User: The target sequence is: MTANNNIIVIPEGNRRHFFKSNEIDWIQADKYYVNVYSKKGRTLLRITLKKLMEILPSNFIRTNRSTLVNVNSIRMITKNKVNSTITLNNDMEISISNNYCKDLEELLFV
The starting binder is: QVQLQESGGGLVQPGGSLRLSCAASGDLGLILQMGWYRQAPGHQRELVAVKNVRGDTDYTESVKGRFTISRDNARKMVYLQMNSLKPEDTAVYYCNARILQRNGLTYYAYDYWGQGTQVTVSS

Computed backbone of the complex, before any changes:
Amino acid sequence: MTANNNIIVIPEGNRRHFFKSNEIDWIQADKYYVNVYSKKGRTLLRITLKKLMEILPSNFIRTNRSTLVNVNSIRMITKNKVNSTITLNNDMEISISNNYCKDLEELLFV
Amino acid sequence: QVQLQESGGGLVQPGGSLRLSCAASGDLGLILQMGWYRQAPGHQRELVAVKNVRGDTDYTESVKGRFTISRDNARKMVYLQMNSLKPEDTAVYYCNARILQRNGLTYYAYDYWGQGTQVTVSS
């Protein structure tokens, strides 16, 4: 599939980090840092999730308070009693909270 | 399965307008995003415009301010209004959708593409 390959520039102090849009699979905030999981591996950046959401293109969606996921990296979503699970194309599994799962379902048509 | 059918392409003079339509049919499930891509001869397919499940949109820089993507959920349609067309907009335009389809408790992601519609802007 042809993917969105726009360049994302993420600032970190005096540095800039360059990613192709579909190179990033998911992002997880941890206190004052975020982990950017991409084809390059894990990149730890000192930036807020809020600032990242202002920079990232629309193919990134928030799946809980601390997590963003590239919809182009989603292979499947499995619903569970407590939390649902997103499985990515690389088989990584990410929990999605009930609140965000309900929001996603409300935005979809049948 | 899912079928995407484009329409609205054609020949137009520079400065003109066209409206592309994409009708989605079949087992649509949950649409995560829909959009338009284009491919000119000798070039790779590139993103033109996309709209995600939350209504956020992105456009490639060269079409910002001239093209508008919109969606009619009731009719299962996505549109691309193209104004102020330029010769460099000449390409085959493809509709694309990334869809979650339900099987039991699991939704599986699939990408679907239309067959394309030719847009030609002659100088």
What are these proteins, and where do they meet?

Model: The target is an HTH LytTR-type domain-containing protein from Allomuricauda, possibly just one domain of it. The binder is a nanobody, numbered sequentially along its chain. Nothing here is measured in a lab; structures and outcomes alike are computed predictions.

The binder's CDR3 pairs backbone to backbone with the target's R75, I77 and K79, along a strand edge. CDR2 meets the target's P57–S58 loop and helical L107, while CDR1 touches its V71 and L108. Each round mutates the current lead, initially the starting binder.

User: If I introduce L100->T in CDR3, does predicted binding go down?

Model: No, it goes up, and this becomes the current lead. The leucine only grazes the target's I74 and I77, and threonine makes no consistent contact. Elsewhere, the binder's Q33 gains packing on target N59, and its N52 and V53 on target I61, while its A109 stops packing on target R75. The smaller side chain may let the loops settle differently.

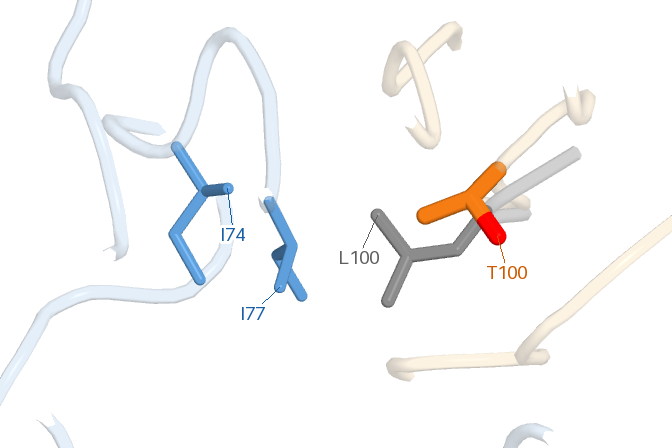
L100->T near target I74 and I77, with the old side chain gray, the new one orange and target residues blue. Each close-up shows one of several predicted models, with close polar atoms joined by dashes; the text counts only contacts that most of the models share.

User: Is the D56->S variant, in CDR2, a poorer binder than the current lead?

Model: No, it is predicted to be about equivalent, so the lead stays. Aspartate rests against the target's S58, which serine just brushes, and the binder's Y107 picks up target F109. The negative charge seems dispensable.

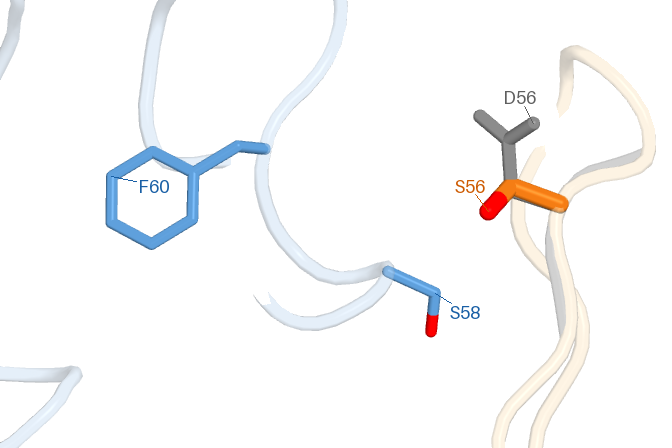
D56->S beside target S58 and F60.

User: If you tried N52->L in CDR2, what would you anticipate for binding?

Model: A predicted decline. Asparagine hydrogen-bonds to the backbone of the target's S58 and packs against S58 and I61. Leucine touches target S58 and N59, but its side chain cannot hydrogen-bond. The binder's L32 and Q33 also lose contact with target V71 and N59, respectively. Asparagine's combination of shape and polarity may suit this loop better.

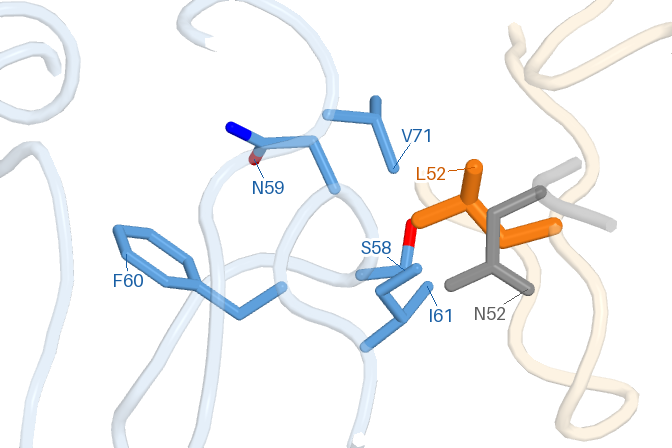
N52->L among target S58, N59, F60, I61 and V71.

User: Would a variant with D58->Y in CDR2, plus N96->R and Y107->L in CDR3, bind better or worse than the current lead?

Model: Far worse, by prediction. At binder position 58, tyrosine keeps contact with the target's P57 but loses aspartate's hydrogen bonding to S58. Arginine at 96 trades packing on target M1 for a hydrogen bond to target N72. Leucine at 107 keeps the backbone bond to target I77 but no longer lies against K79. The lost hydrogen bonding is a plausible cost, though no single mutation can be blamed.

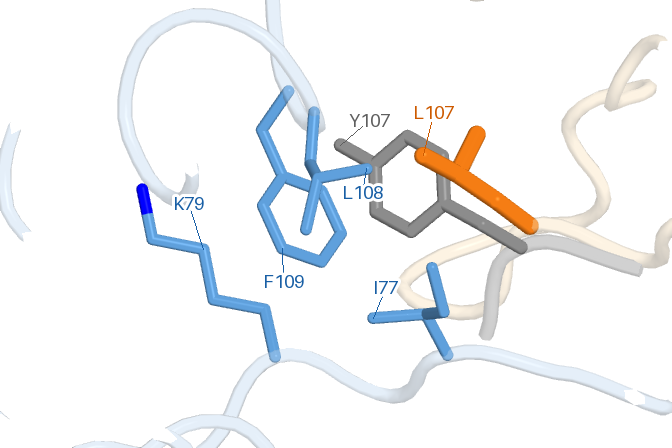
Y107->L with target I77, K79, L108 and F109.

User: If I introduce Y107->V alone, does predicted binding drop?

Model: Yes, sharply. The backbone bond to the target's I77 survives, but valine packs on target L108 and F109 instead of K79, and the binder's V53 comes away from target I61 and L107. Since leucine also loses the K79 contact, tyrosine's long, flat ring may offer a reach that aliphatic replacements lack.

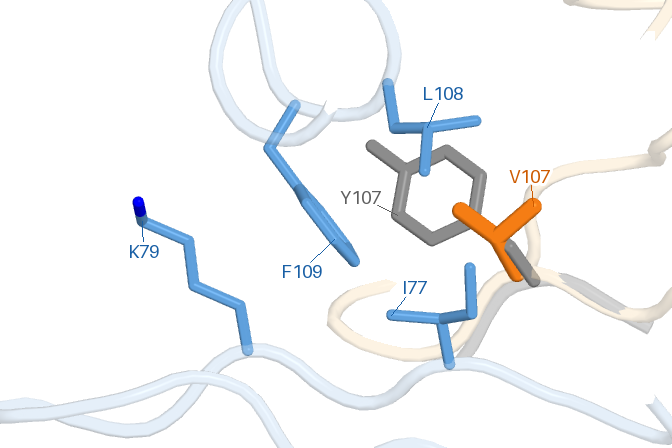
Y107->V with target I77, K79, L108 and F109.

User: Is the A109->G variant, in CDR3, a poorer binder than the current lead?

Model: Yes, it is predicted to be much poorer. Alanine sits against the target's I74 and forms a backbone hydrogen bond with R75. With glycine, the nanobody docks differently and this position only skims target L107. Losing the methyl group and loosening the backbone probably undermines the strand pairing.

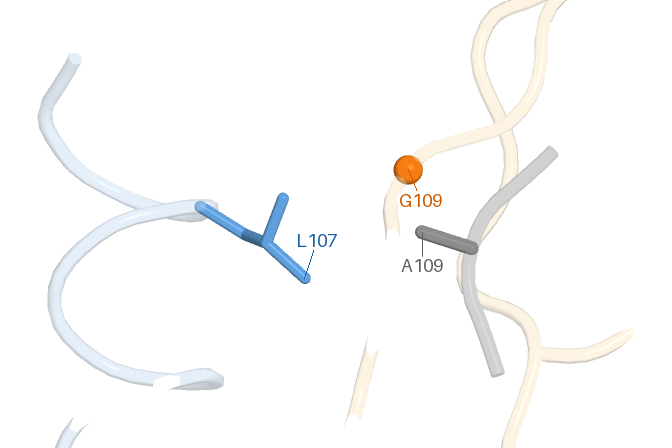
A109->G near target L107, with the old binder laid onto the new pose.

User: What would you anticipate from N52->T in CDR2 together with T106->Q and A109->D in CDR3?

Model: A steep decline in predicted binding, with no reliable docking from which to read new contacts. In the lead, N52 bonds to the target's S58 backbone, T106 rests on target M76, and A109 meets target I74 and R75. A charge beside the hydrophobic I74 could be costly, but the three effects cannot be separated.

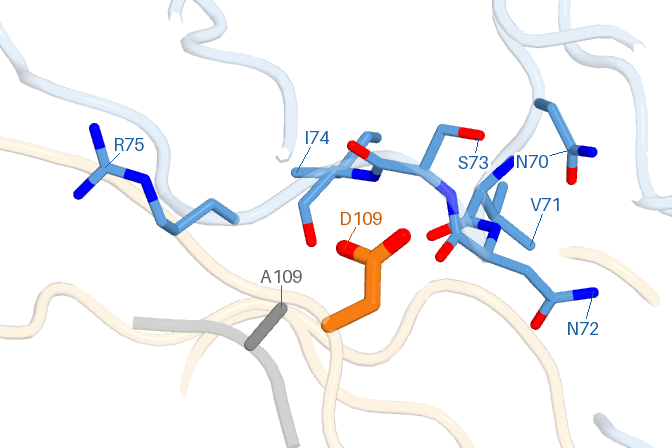
A109->D near target N70 through R75, with the variant laid onto the earlier design's pose.

User: Would a variant with A97->G, R98->V and L105->V, all in CDR3, bind better or worse than the current lead?

Model: Much worse in the prediction, which finds no trustworthy arrangement of the complex. In the lead, A97 hardly reaches the target's M1, and L105 pairs with target K79 through its backbone. R98 hydrogen-bonds to the backbones of target V71 and I74 and packs against N72. Valine cannot supply those side-chain bonds, making it a suspect, though its effect is not isolated.

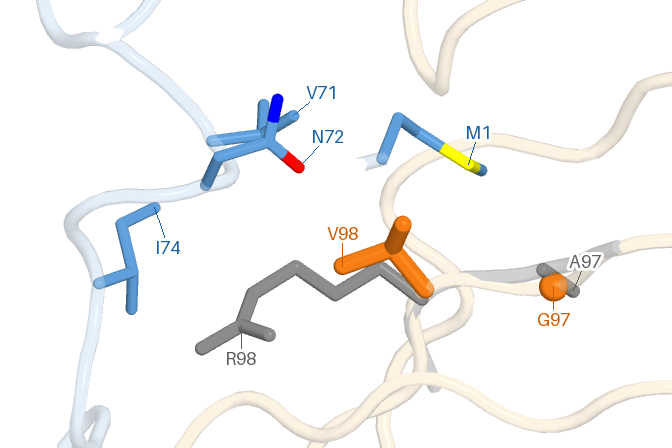
R98->V and A97->G near target M1, V71, N72 and I74, with the variant laid onto the earlier design's pose.

User: If I introduce L30->I in CDR1, with R54->L and T57->I in CDR2, does predicted binding go down?

Model: No, it rises, and the lead adopts all three. Binder position 30 still packs on the target's L107 and L108, and 57 still only brushes target S58. Position 54 exchanges a hydrogen bond to the target's R62 backbone for packing on I61 and L104, a hydrophobic patch that should suit leucine.

The binder's Y37 also gains a bond to the target's N4 backbone, and its Y107 reaches target F109. Its L32 leaves target V71, and its N52 and V53 leave target I61. The credit belongs to the mutations as a set.

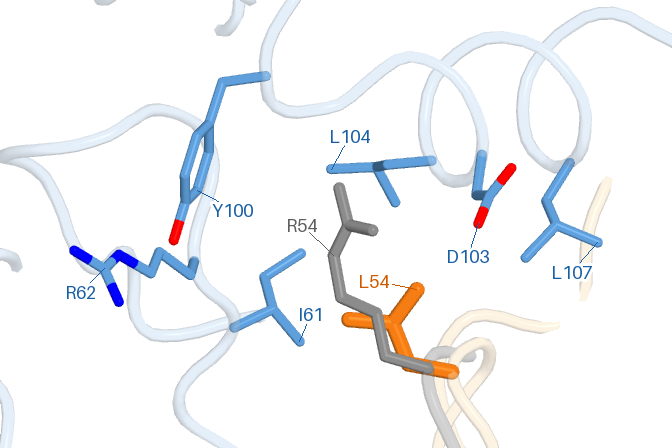
R54->L among target I61, R62, Y100, D103, L104 and L107.

User: Is the L105->D variant, in CDR3, a poorer binder than the current lead?

Model: No, the prediction is about level, and the lead is unchanged. Both residues hydrogen-bond to the target's K79 backbone to backbone, which probably explains why such different side chains are tolerated.

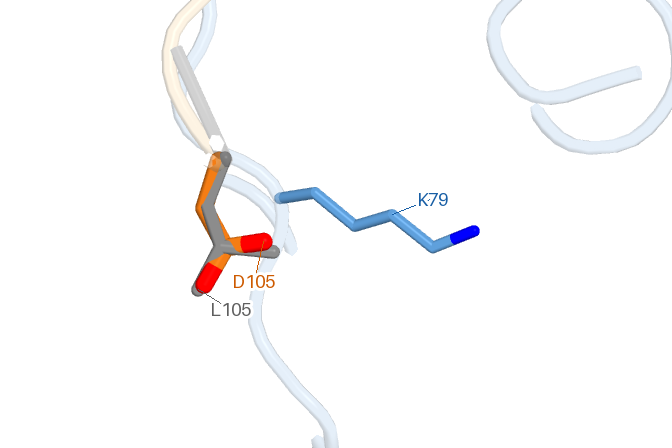
L105->D beside target K79.

User: If you tried N52->S, what would you anticipate?

Model: A decline in predicted binding. Serine keeps the hydrogen bond to the target's S58 backbone and adds packing on that residue, so the contacts do not explain the loss. That bond alone is apparently not enough to replace asparagine.

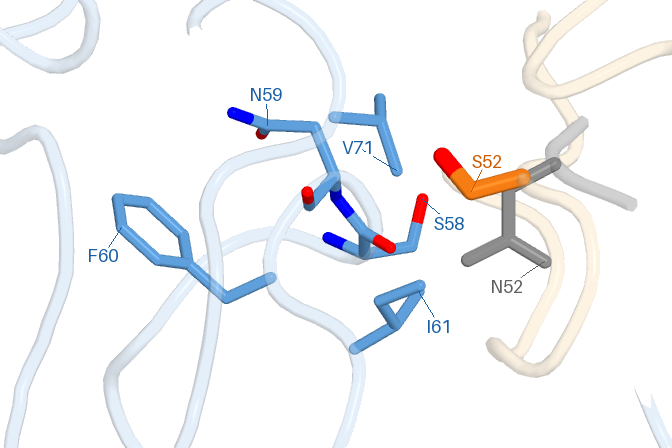
N52->S among target S58, N59, F60, I61 and V71.

User: Would the D111->S variant, in CDR3, bind better or worse than the current lead?

Model: Neither; it is modelled as about the same, so the lead stands. Aspartate only grazes the target's M1 and N72, and serine grazes just N72. There seems little to lose at this fringe position.

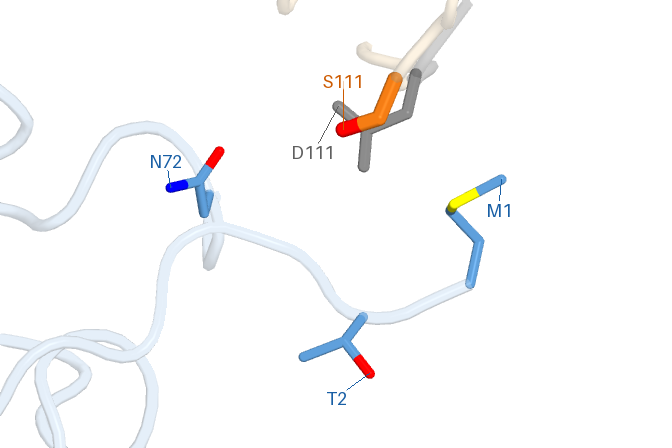
D111->S near target M1, T2 and N72.

User: If I introduce N52->K, does predicted binding go down?

Model: Yes, by a lot. Asparagine bonds to the target's S58 backbone, whereas the lysine variant has no dependable docked position. A long, charged side chain may not fit where the compact, neutral amide does.

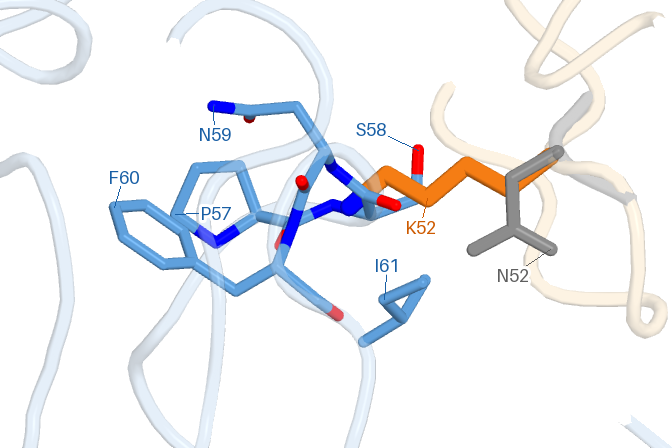
N52->K near target P57 through I61, with the variant laid onto the earlier design's pose.

User: Is the D56->V variant a poorer binder than the current lead?

Model: Yes, far poorer by prediction. Valine packs on the target's S58, which aspartate only skims in this lead, and the binder's L32 regains target V71. These added contacts do not explain the drop. Since serine is tolerated in an earlier lead, a branched hydrophobic residue may disturb the shape of CDR2.

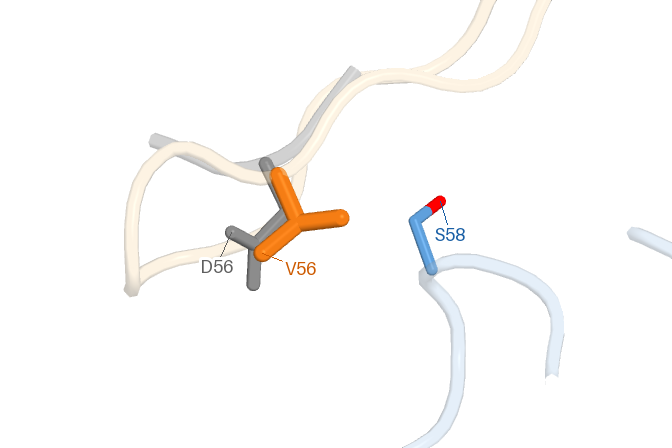
D56->V beside target S58.

User: What would you anticipate from I30->M in CDR1, with N96->L and D111->F in CDR3?

Model: A large predicted decline. Methionine keeps the target's L108 and swaps its L107 for I77 and L104. Leucine at 96 touches target A3, where asparagine has no consistent partner, and phenylalanine at 111 turns marginal contact into packing on target T2 and N72.

The binder's Q33 exchanges packing on target N59 for hydrogen bonding to S58, its L32 gains target V71, and its L54 loses target L104. The added bulk may shift the binder unfavorably, but no one mutation is singled out.

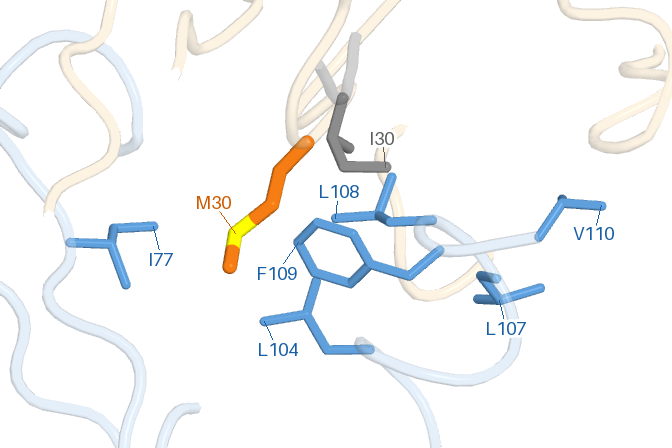
I30->M among target I77, L104, L107, L108, F109 and V110.

User: Would the I30->A variant bind better or worse than the current lead?

Model: Better, by prediction, and it becomes the lead. Isoleucine packs on the target's L107 and L108, while alanine touches only L108. The contacts alone do not explain the gain, though a small side chain may let CDR1 sit more easily against the helix.

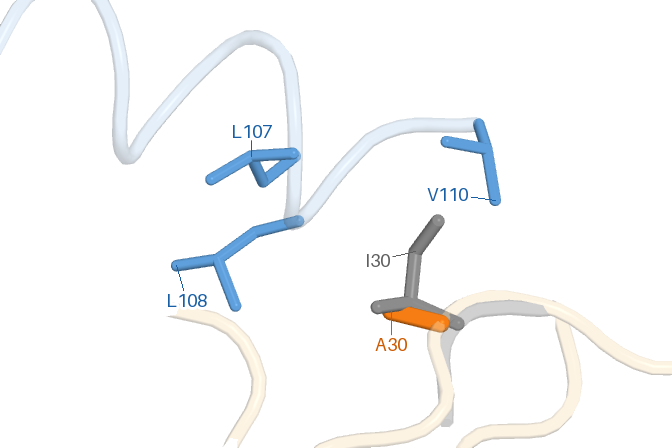
I30->A near target L107, L108 and V110.

User: Which design is best overall?

Model: The one carrying L30->A, R54->L, T57->I and L100->T. It has a confidently modelled interface and is predicted to bind far better than the starting nanobody.
Its sequence is: QVQLQESGGGLVQPGGSLRLSCAASGDLGAILQMGWYRQAPGHQRELVAVKNVLGDIDYTESVKGRFTISRDNARKMVYLQMNSLKPEDTAVYYCNARITQRNGLTYYAYDYWGQGTQVTVSS

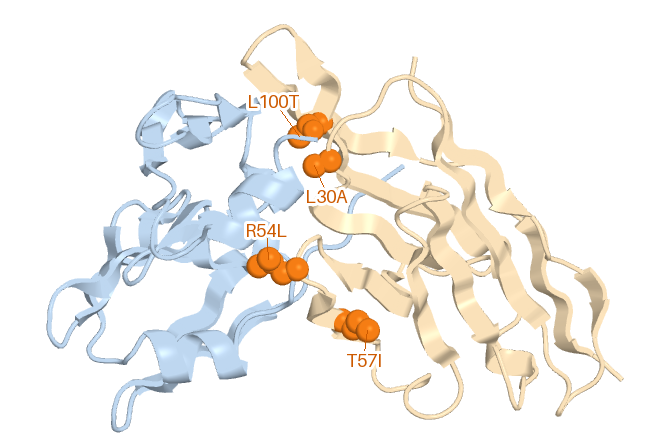
The final complex, with the target pale blue, the binder pale orange and side chains that differ from the start as orange spheres.

User: What does this target want from a binder?

Model: The predictions favor a CDR3 that pairs with the target's strand edge through binder residues 105, 107 and 109, with T106 and Y108 resting on target M76. Position 105 accepts leucine or aspartate, but 107 prefers tyrosine, and 109 prefers alanine against target I74. The binder's R98 and D58 hydrogen-bond to the target's V71–I74 stretch and S58, respectively, and look worth keeping, although each is changed only alongside other mutations.

At the target's S58 loop, the predictions favor asparagine at binder position 52 and aspartate or serine at 56. On the hydrophobic patch of target I61, L104, L107 and L108, they favor a small alanine at 30, with V53 and L54 supplying packing. Threonine is preferred to leucine at 100.

They disfavor leucine, serine or lysine at 52, valine at 56 or 107, and glycine at 109. They also caution against adding bulk simply to make more contacts, since a smaller side chain can give better predicted binding.